# Editing a minibinder against a Campylobacter antitoxin

The target is the antitoxin component of a putative toxin-antitoxin system from Campylobacter.

Target sequence: MYNKRNLQRLELISKKIDAIQQICKIGVEKALADELRDRPAIIMHLISCNEQLQKIQDSGDIDILSIFAPSDIAGFRGIRNASAHDYEGLNLAIVQSVVSDYLPSIKQNIDKFLKNKI

Starting binder sequence: PTKLERIAEEAKKHTGIALLFKIQDLVKEVKKQGGSIEEAMAILKEVVGNNKYYLSALEKMWNN

This is the structural model for those sequences.
């Protein structure tokens, strides 16, 4: 029923969240303090999640998009926009909150949806 | 309306991650005006009441 490409996009989002969670096994605050490797990797994965979510949105697949709260969709867009502006920067307290408080349930919802489709 | 009033009104339209960004806007503007964390908290309480999650998020952003 669902567009095969959009299911692959969901899978990629889930894998990017996995990567962030693996990086953050040492602790989210400690990972974000590493400005050489872990911080850029976490932010890059968040931006990649937004890119996939935007492609799902552009495809018009309202059913798959409903997996995400509208505030999560807007939030990912906010992360991408903040990361693009050198003079403002992305507040790391927001990144910490996103990783700790939002990503686990987002991943769980994606994985539950994908399991139910298989 | 003042810039702080506009930020607070815009924050009322959001929840979740999107609201975290509006809280950041509030923190930045209060600091720019030379205000205190207590002033920022008072404004945020008009938006979220005593919601400890968002109030704690403001504290973290203020100290970062």
């Amino acid at each position: 029923m669902y567009n095969k490409r959009n299911l692959q996009r969901l899978e990629l989002i889930s894998k990017k969240i996995d990567a962030i969670q693996q990086i953050c096994k040492i602790g989210v605050e400690k990972a974000l303090a590493d400005e050489l490797r872990d911080r850029p990797a976490i932010i890059m994965h968040l931006i990649s999640c937004n890119e996939q979510l935007q492609k799902i949105q552009d495809s018009g697949d309202i059913d798959i998009l409903s997996i995400f709260a509208p505030s999560d969709i807007a939030g990912f867009r906010g992360i991408r926009n903040a990361s693009a502006h050198d003079y403002e920067g992305l507040n790391l307290a927001i990144v910490q909150s996103v990783v700790s408080d939002y990503l686990p349930s987002i991943k769980q919802n994606i994985d539950k949806f994908l399991k139910n489709k298989i | 309306p003042t810039k702080l009033e506009r930020i607070a009104e815009e924050a009322k339209k959001h929840t979740g991650i999107a609201l975290l960004f509006k809280i950041q806007d509030l923190v930045k503007e209060v600091k720019k005006q030379g205000g205190s964390i207590e002033e920022a908290m008072a404004i945020l309480k008009e938006v979220v009441g005593n919601n400890k999650y968002y109030l704690s998020a403001l504290e973290k952003m203020w100290n970062n």

All structures and binding outcomes here are computed predictions, not laboratory measurements.

## Isoleucine in place of Leu20

Q: What does isoleucine in place of Leu20, in the binder's second helix, do to binding?

A: Predicted binding is greatly reduced. Leu20 rests against target Ile94, whereas the variant has no reliable bound arrangement. Isoleucine is equally large and nonpolar but branches closer to the backbone, so shape probably matters here. The starting binder remains the parent sequence, the best so far, on which the next edit is made.

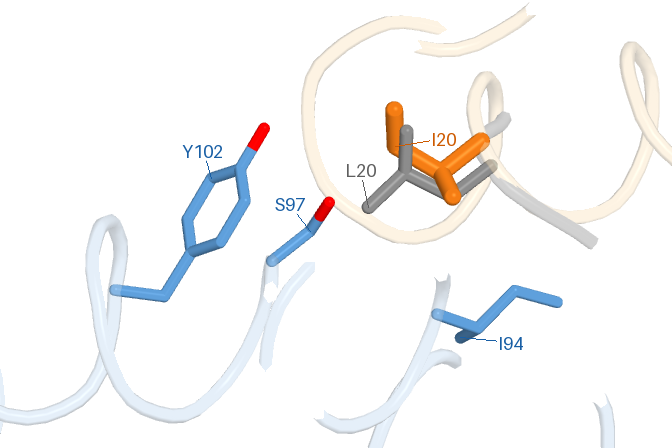
Isoleucine in place of Leu20, near target Ile94, Ser97 and Tyr102, with the old side chain gray, the new one orange and target residues blue. In every panel, a dashed line is a polar contact in that particular model; only those that persist from model to model count as bonds in the text.

## Asparagine in place of Leu20

Q: How does the binder fare with asparagine in place of Leu20?

A: It ranks far worse, and the model cannot place it with confidence. Asparagine branches where leucine does, but its polar amide is likely a poor partner for the hydrocarbon of target Ile94. Leu20 stays.

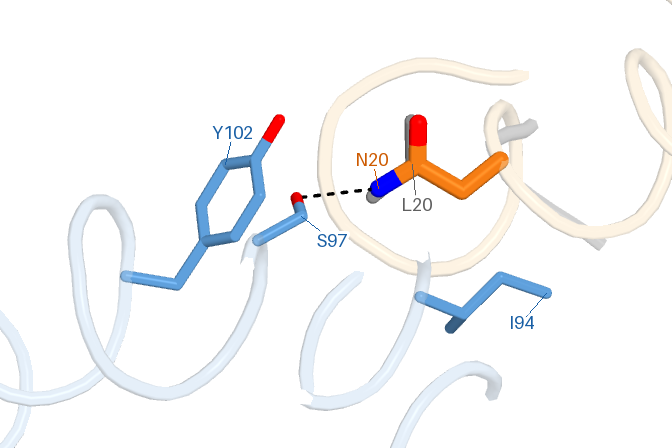
Asparagine in place of Leu20, near target Ile94, Ser97 and Tyr102.

## Tyrosine in place of Phe21

Q: What follows from tyrosine in place of Phe21, also in the second helix?

A: The edit is predicted to diminish binding. Phe21 lies against target Gly78, Ile79, Leu90 and Ile94. Tyrosine hydrogen-bonds to the backbone of Ile79 but loses Leu90. Burying a hydroxyl in this nonpolar patch may cost more than the bond repays, and Phe21 is kept.

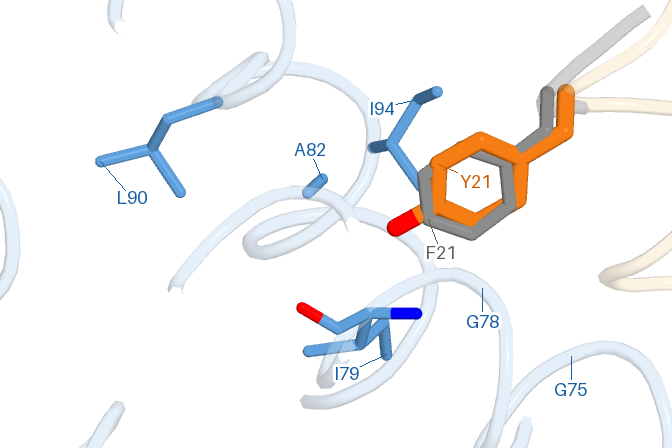
Tyrosine in place of Phe21, near target Gly78, Ile79, Leu90 and Ile94.

## Alanine in place of Ile17

Q: How does alanine in place of the binder's Ile17 affect the ranking?

A: The variant ranks much worse and is set aside. From the second helix, Ile17 reaches target Gly75, Val98 and Tyr102. With alanine, no dependable complex emerges, presumably because a methyl group cannot fill that space.

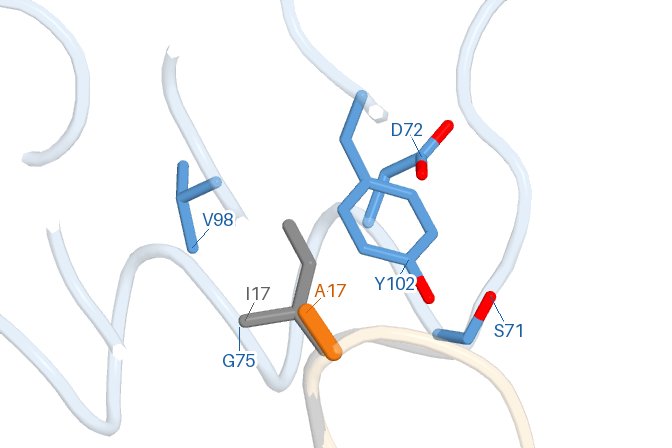
Alanine in place of Ile17, near target Gly75, Val98 and Tyr102.

## Phenylalanine in place of Gly16

Q: What happens with phenylalanine in place of Gly16, in the loop before the binder's second helix?

A: Predicted binding falls sharply. Gly16 only grazes target Ser71 and Tyr102, yet replacing it leaves the binder's placement uncertain. The loop may have no room for a side chain, or may need a backbone bend that glycine adopts most easily. Gly16 stays.

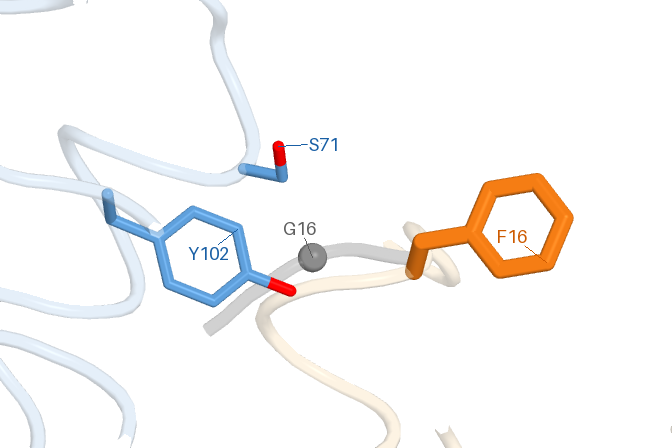
Phenylalanine in place of Gly16, with the variant laid onto the earlier design's pose, near target Ser71 and Tyr102.

## Valine in place of Ala18

Q: How does valine in place of Ala18, in the binder's second helix, compare?

A: This variant is predicted to bind more tightly. Ala18 merely brushes target Ser71, Ala74 and Gly75, while valine sits firmly on Ala74. Binder Phe21 also gains target Ala82, although binder Gln24 leaves target Asn91 and binder Tyr53 loses its hydrogen bond to target Tyr102. The added nonpolar packing seems to outweigh these losses. Val18 enters the parent sequence.

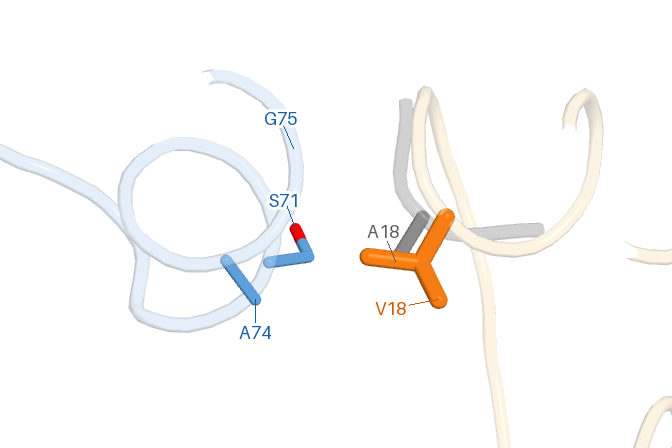
Valine in place of Ala18, near target Ser71, Ala74 and Gly75.

## Methionine in place of Phe21

Q: What is the effect of methionine in place of the binder's Phe21?

A: Predicted binding is essentially unchanged. Methionine holds target Gly78 and Ile79 but gives up Ala82, Leu90 and Ile94. Possibly in compensation, binder Ile17 reaches target Ile79 and binder Gln24 returns to target Asn91. The site appears to need nonpolar character more than a ring. With no clear gain, Phe21 remains.

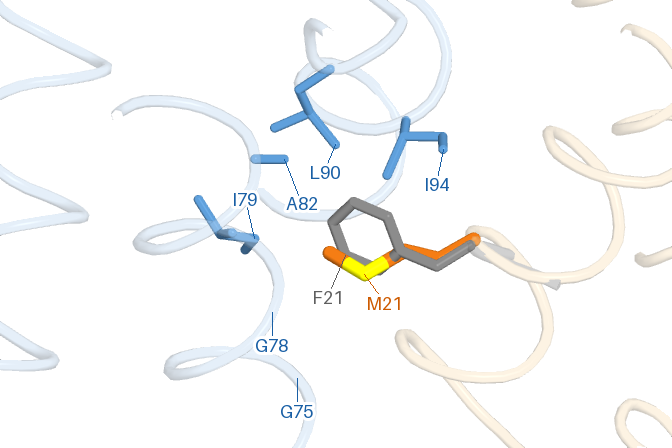
Methionine in place of Phe21, near target Gly78, Ile79, Ala82, Leu90 and Ile94.

## Alanine in place of Gly16

Q: How does the binder respond to alanine in place of Gly16?

A: It is predicted to bind far more weakly. The parent's glycine only skims target Tyr102, but the variant finds no convincing position on the target. Since a methyl group fares like a large ring, the loop probably depends on having no side chain here. The edit is dropped.

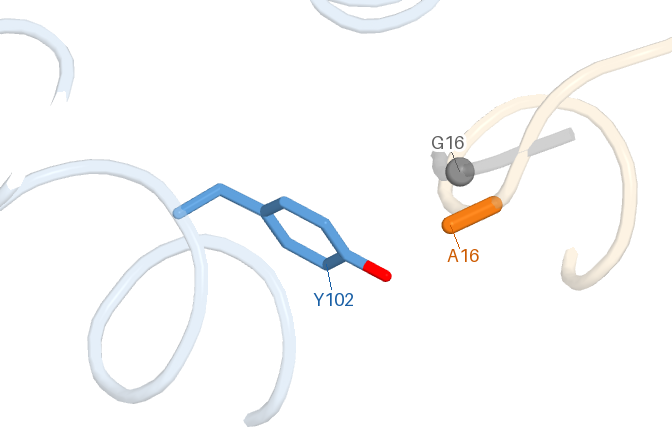
Alanine in place of Gly16, near target Tyr102.

## Isoleucine in place of Lys28

Q: What comes of isoleucine in place of Lys28, further along the binder's second helix?

A: Predicted binding is improved. Lys28 forms a salt bridge with target Glu88 in the starting design, but in the current parent it has no lasting target contact, and neither does the isoleucine. Binder Gln24 regains target Asn91, though that also happens with Met21 to no benefit, so the contacts leave the gain largely unexplained. Ile28 joins Val18 in the parent sequence.

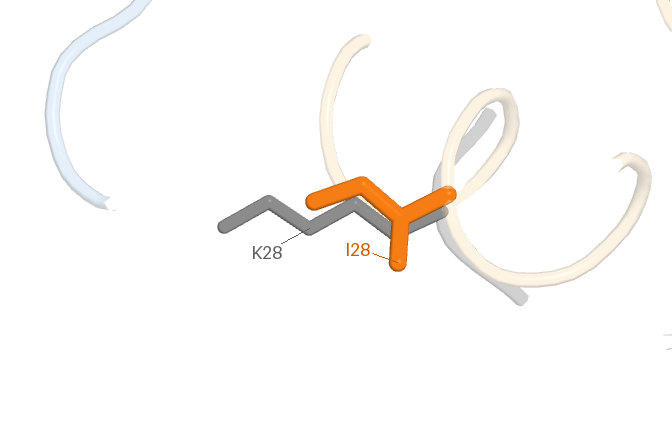
Isoleucine in place of Lys28, with no target residue close enough to be drawn.

## Arginine in place of Lys60

Q: How does arginine in place of Lys60, in the binder's fourth helix, rank?

A: It ranks far worse. Lys60 hardly meets target Ala93, whereas arginine lies on target Gln96, hydrogen-bonds to Ser97 and forms a salt bridge with Asp101. Binder Ile17, Val18 and Leu20 also pick up target Asp72, Ser71 and Ser97, respectively. However, binder Tyr53 loses its hydrogen bond to target Asp101. Arginine may compete for that carboxylate and shift the binder into a poorer fit. Lys60 is retained.

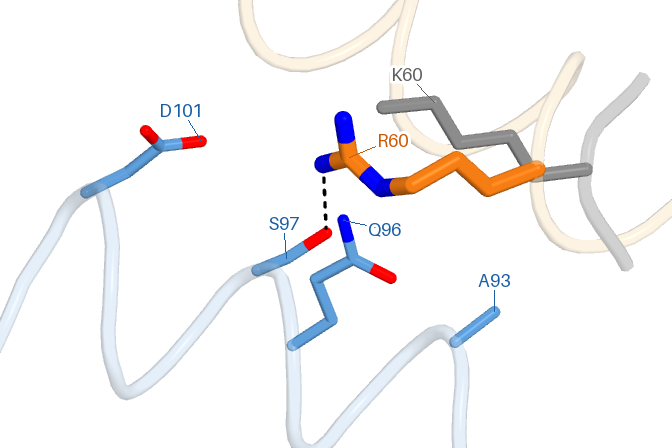
Arginine in place of Lys60, near target Ala93, Gln96, Ser97 and Asp101.

## Tyrosine in place of Leu20

Q: What does the model make of tyrosine in place of the binder's Leu20?

A: The edit is predicted to diminish binding severely. Leucine's contact with target Ile94 gives way to an ill-defined complex. A bulky ring with a polar tip likely fits badly where leucine sits, so the parent sequence stands.

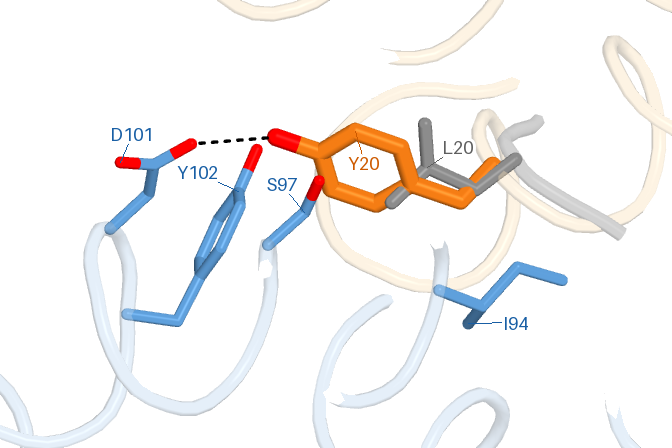
Tyrosine in place of Leu20, near target Ile94, Ser97, Asp101 and Tyr102.

## Isoleucine in place of Val18

Q: Where does isoleucine in place of the binder's Val18 leave the design?

A: The variant is predicted to bind more weakly. Isoleucine keeps target Ala74 and adds Ser71, while binder Ile17 gains target Asp72 and binder Gln24 loses target Asn91. The extra carbon may push the helix slightly out of place. Valine, ahead of both alanine and isoleucine, stays.

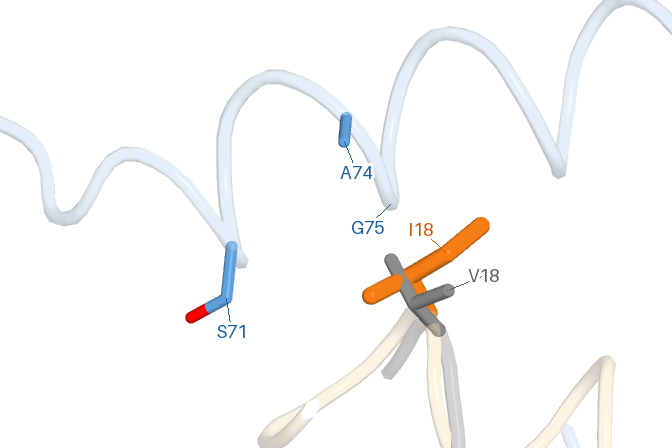
Isoleucine in place of Val18, near target Ser71, Ala74 and Gly75.

## Tyrosine in place of Phe21, alongside Val18 and Ile28

Q: How does tyrosine in place of Phe21 fare in the current parent sequence?

A: Predicted binding is strongly reduced. Tyrosine hydrogen-bonds to the backbone of target Gly78 and Ile79 and keeps Ile94, but loses Ala82 and Leu90. Methionine gives up those contacts too without penalty, which points to the hydroxyl, through its polarity or added length, as the likely cause. Phe21 is kept.

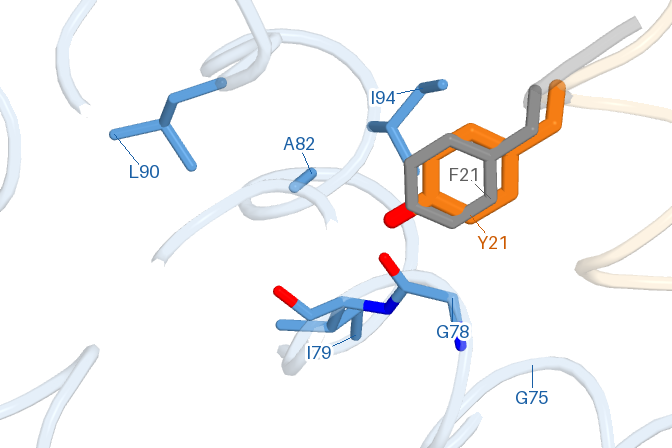
Tyrosine in place of Phe21, near target Gly78, Ile79, Ala82, Leu90 and Ile94.

## Tyrosine in place of Ile17

Q: What results from tyrosine in place of the binder's Ile17?

A: The design ranks much worse, with no trustworthy bound structure. The space that isoleucine fills among target Gly75, Val98 and Tyr102 seems too small for tyrosine, just as it seems too large for alanine. Ile17 remains.

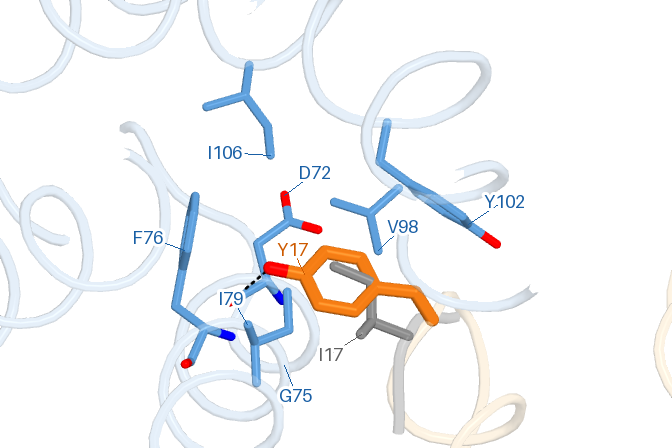
Tyrosine in place of Ile17, near target Gly75, Phe76, Ile79, Val98 and Tyr102.

## Alanine in place of Gly16, alongside Val18 and Ile28

Q: What does alanine in place of Gly16 do in the current parent sequence?

A: Predicted binding again drops steeply. Glycine's faint contact with target Tyr102 is replaced by an unresolved binding mode. Ile28 evidently does not relax the loop's apparent need for glycine, and the edit is discarded.

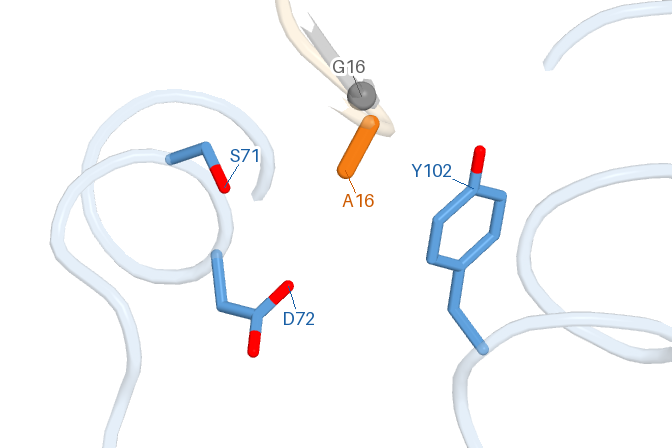
Alanine in place of Gly16, near target Ser71, Asp72 and Tyr102.

## Glutamate in place of Tyr53

Q: How does glutamate in place of Tyr53, in the binder's fourth helix, change things?

A: The binder is predicted to bind more weakly. Tyr53 hydrogen-bonds to target Asp101 and lies against both Asp101 and Tyr102. Glutamate loses the bond and the Tyr102 contact, and brings a negative charge close to Asp101, which probably repels it. Binder Ile17, Val18 and Leu20 gain the same contacts as with Arg60, again without a net benefit. Tyr53 stays.

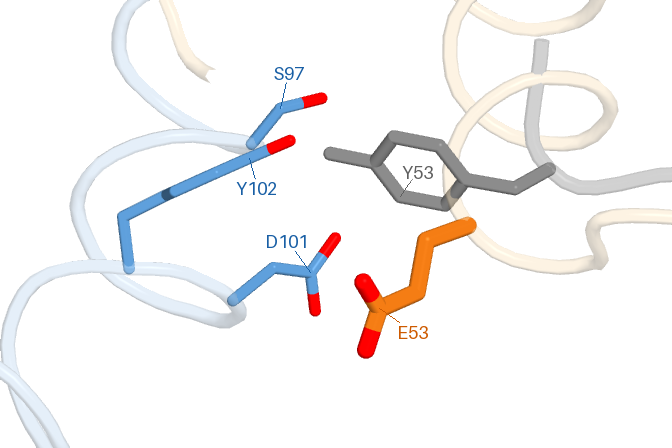
Glutamate in place of Tyr53, near target Ser97, Asp101 and Tyr102.

## Valine in place of Ile17

Q: How does valine in place of the binder's Ile17 compare with the parent sequence?

A: It ranks worse. Valine still meets target Gly75, Val98 and Tyr102, while binder Ile28 gains target Glu88 and binder Gln24 loses target Asn91. Being a carbon shorter, valine probably fills the site less snugly, a milder form of alanine's shortfall. Ile17 is retained.

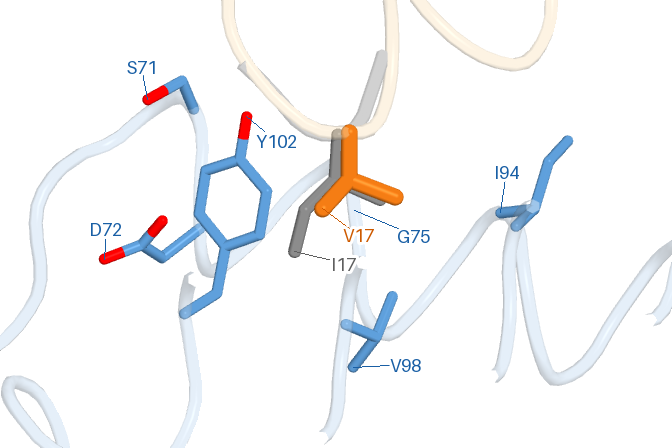
Valine in place of Ile17, near target Gly75, Val98 and Tyr102.

## Glutamine in place of Leu20

Q: What happens with glutamine in place of the binder's Leu20?

A: Predicted binding is greatly reduced. Glutamine keeps target Ile94 and hydrogen-bonds to Ser97, and binder Tyr53 recovers its bond to target Tyr102, but these additions do not compensate. Together with isoleucine, asparagine and tyrosine, this suggests that the position needs both leucine's shape and its nonpolar surface. Leu20 stays.

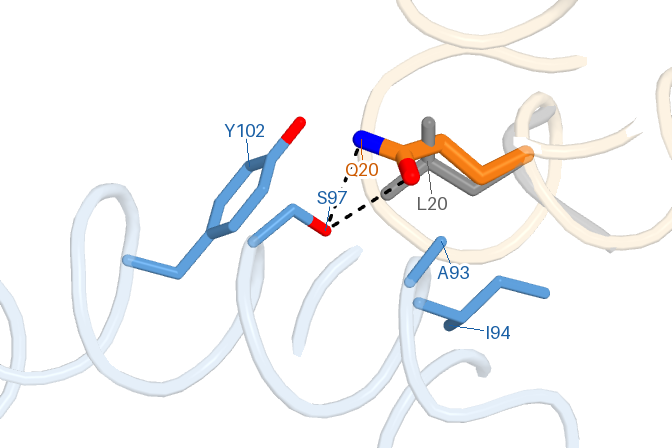
Glutamine in place of Leu20, near target Ala93, Ile94, Ser97 and Tyr102.

## Isoleucine in place of Met61

Q: What is the effect of isoleucine in place of Met61, in the binder's fourth helix?

A: The edit is predicted to boost binding greatly. Like methionine, isoleucine rests on target Asn91 and Ile94, and its backbone now hydrogen-bonds to Asn91. Binder Gln24 trades its contact with target Asn91 for a hydrogen bond to the backbone of Glu88, and binder Asn64 settles on target Ala93. The shorter, stiffer side chain may let this end of the binder sit closer. Ile61 is carried forward.

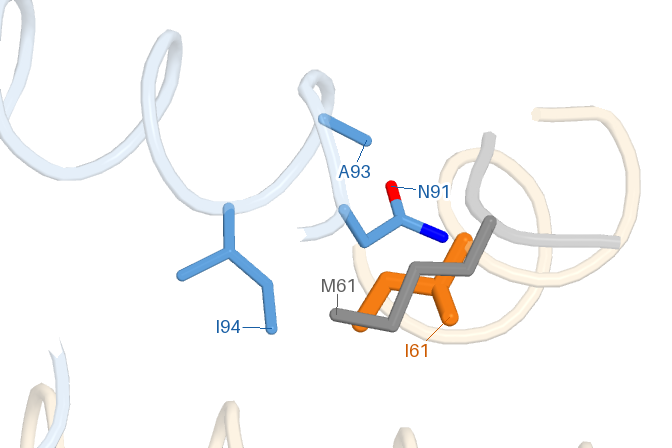
Isoleucine in place of Met61, near target Asn91, Ala93 and Ile94.

## The resulting design

The best design overall combines Val18, Ile28 and Ile61. It ranks far better than the start, and its interface is predicted with confidence.

Final binder sequence: PTKLERIAEEAKKHTGIVLLFKIQDLVIEVKKQGGSIEEAMAILKEVVGNNKYYLSALEKIWNN

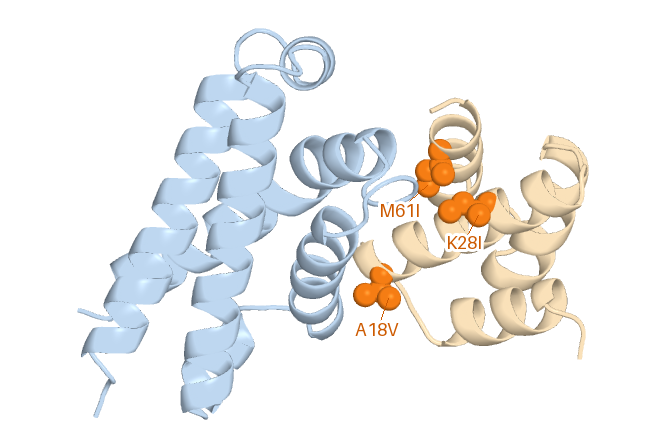
The whole final complex, with the target pale blue, the binder pale orange and the side chains that differ from the start as orange spheres.

## What this target wants from a binder

The predictions favor closely fitted nonpolar side chains along the binder's second helix. Ile17 meets target Gly75, Val98 and Tyr102, Val18 covers target Ala74, and Leu20 rests on target Ile94. Binder Phe21 spans target Gly78, Ile79, Ala82, Leu90 and Ile94, with methionine about as good in its place. Just before this helix, the binder's loop favors glycine at position 16.

Around that core, binder Gln24 hydrogen-bonds to the backbone of target Glu88 and Gly89, and binder Ile28 lies against Glu88 in the final model. In the binder's fourth helix, the predictions favor Tyr53 as a hydrogen-bond partner for target Asp101, and compact, nonpolar Ile61 against target Asn91 and Ile94.

They disfavor a side chain at binder position 16, a change of size at 17, more bulk than valine at 18, reshaped or polar residues at 20, a hydroxyl at 21, a negative charge at 53 and arginine at 60. Several of those edits add hydrogen bonds or a salt bridge and still rank worse, so a new polar contact seems to help only when the existing fit is preserved.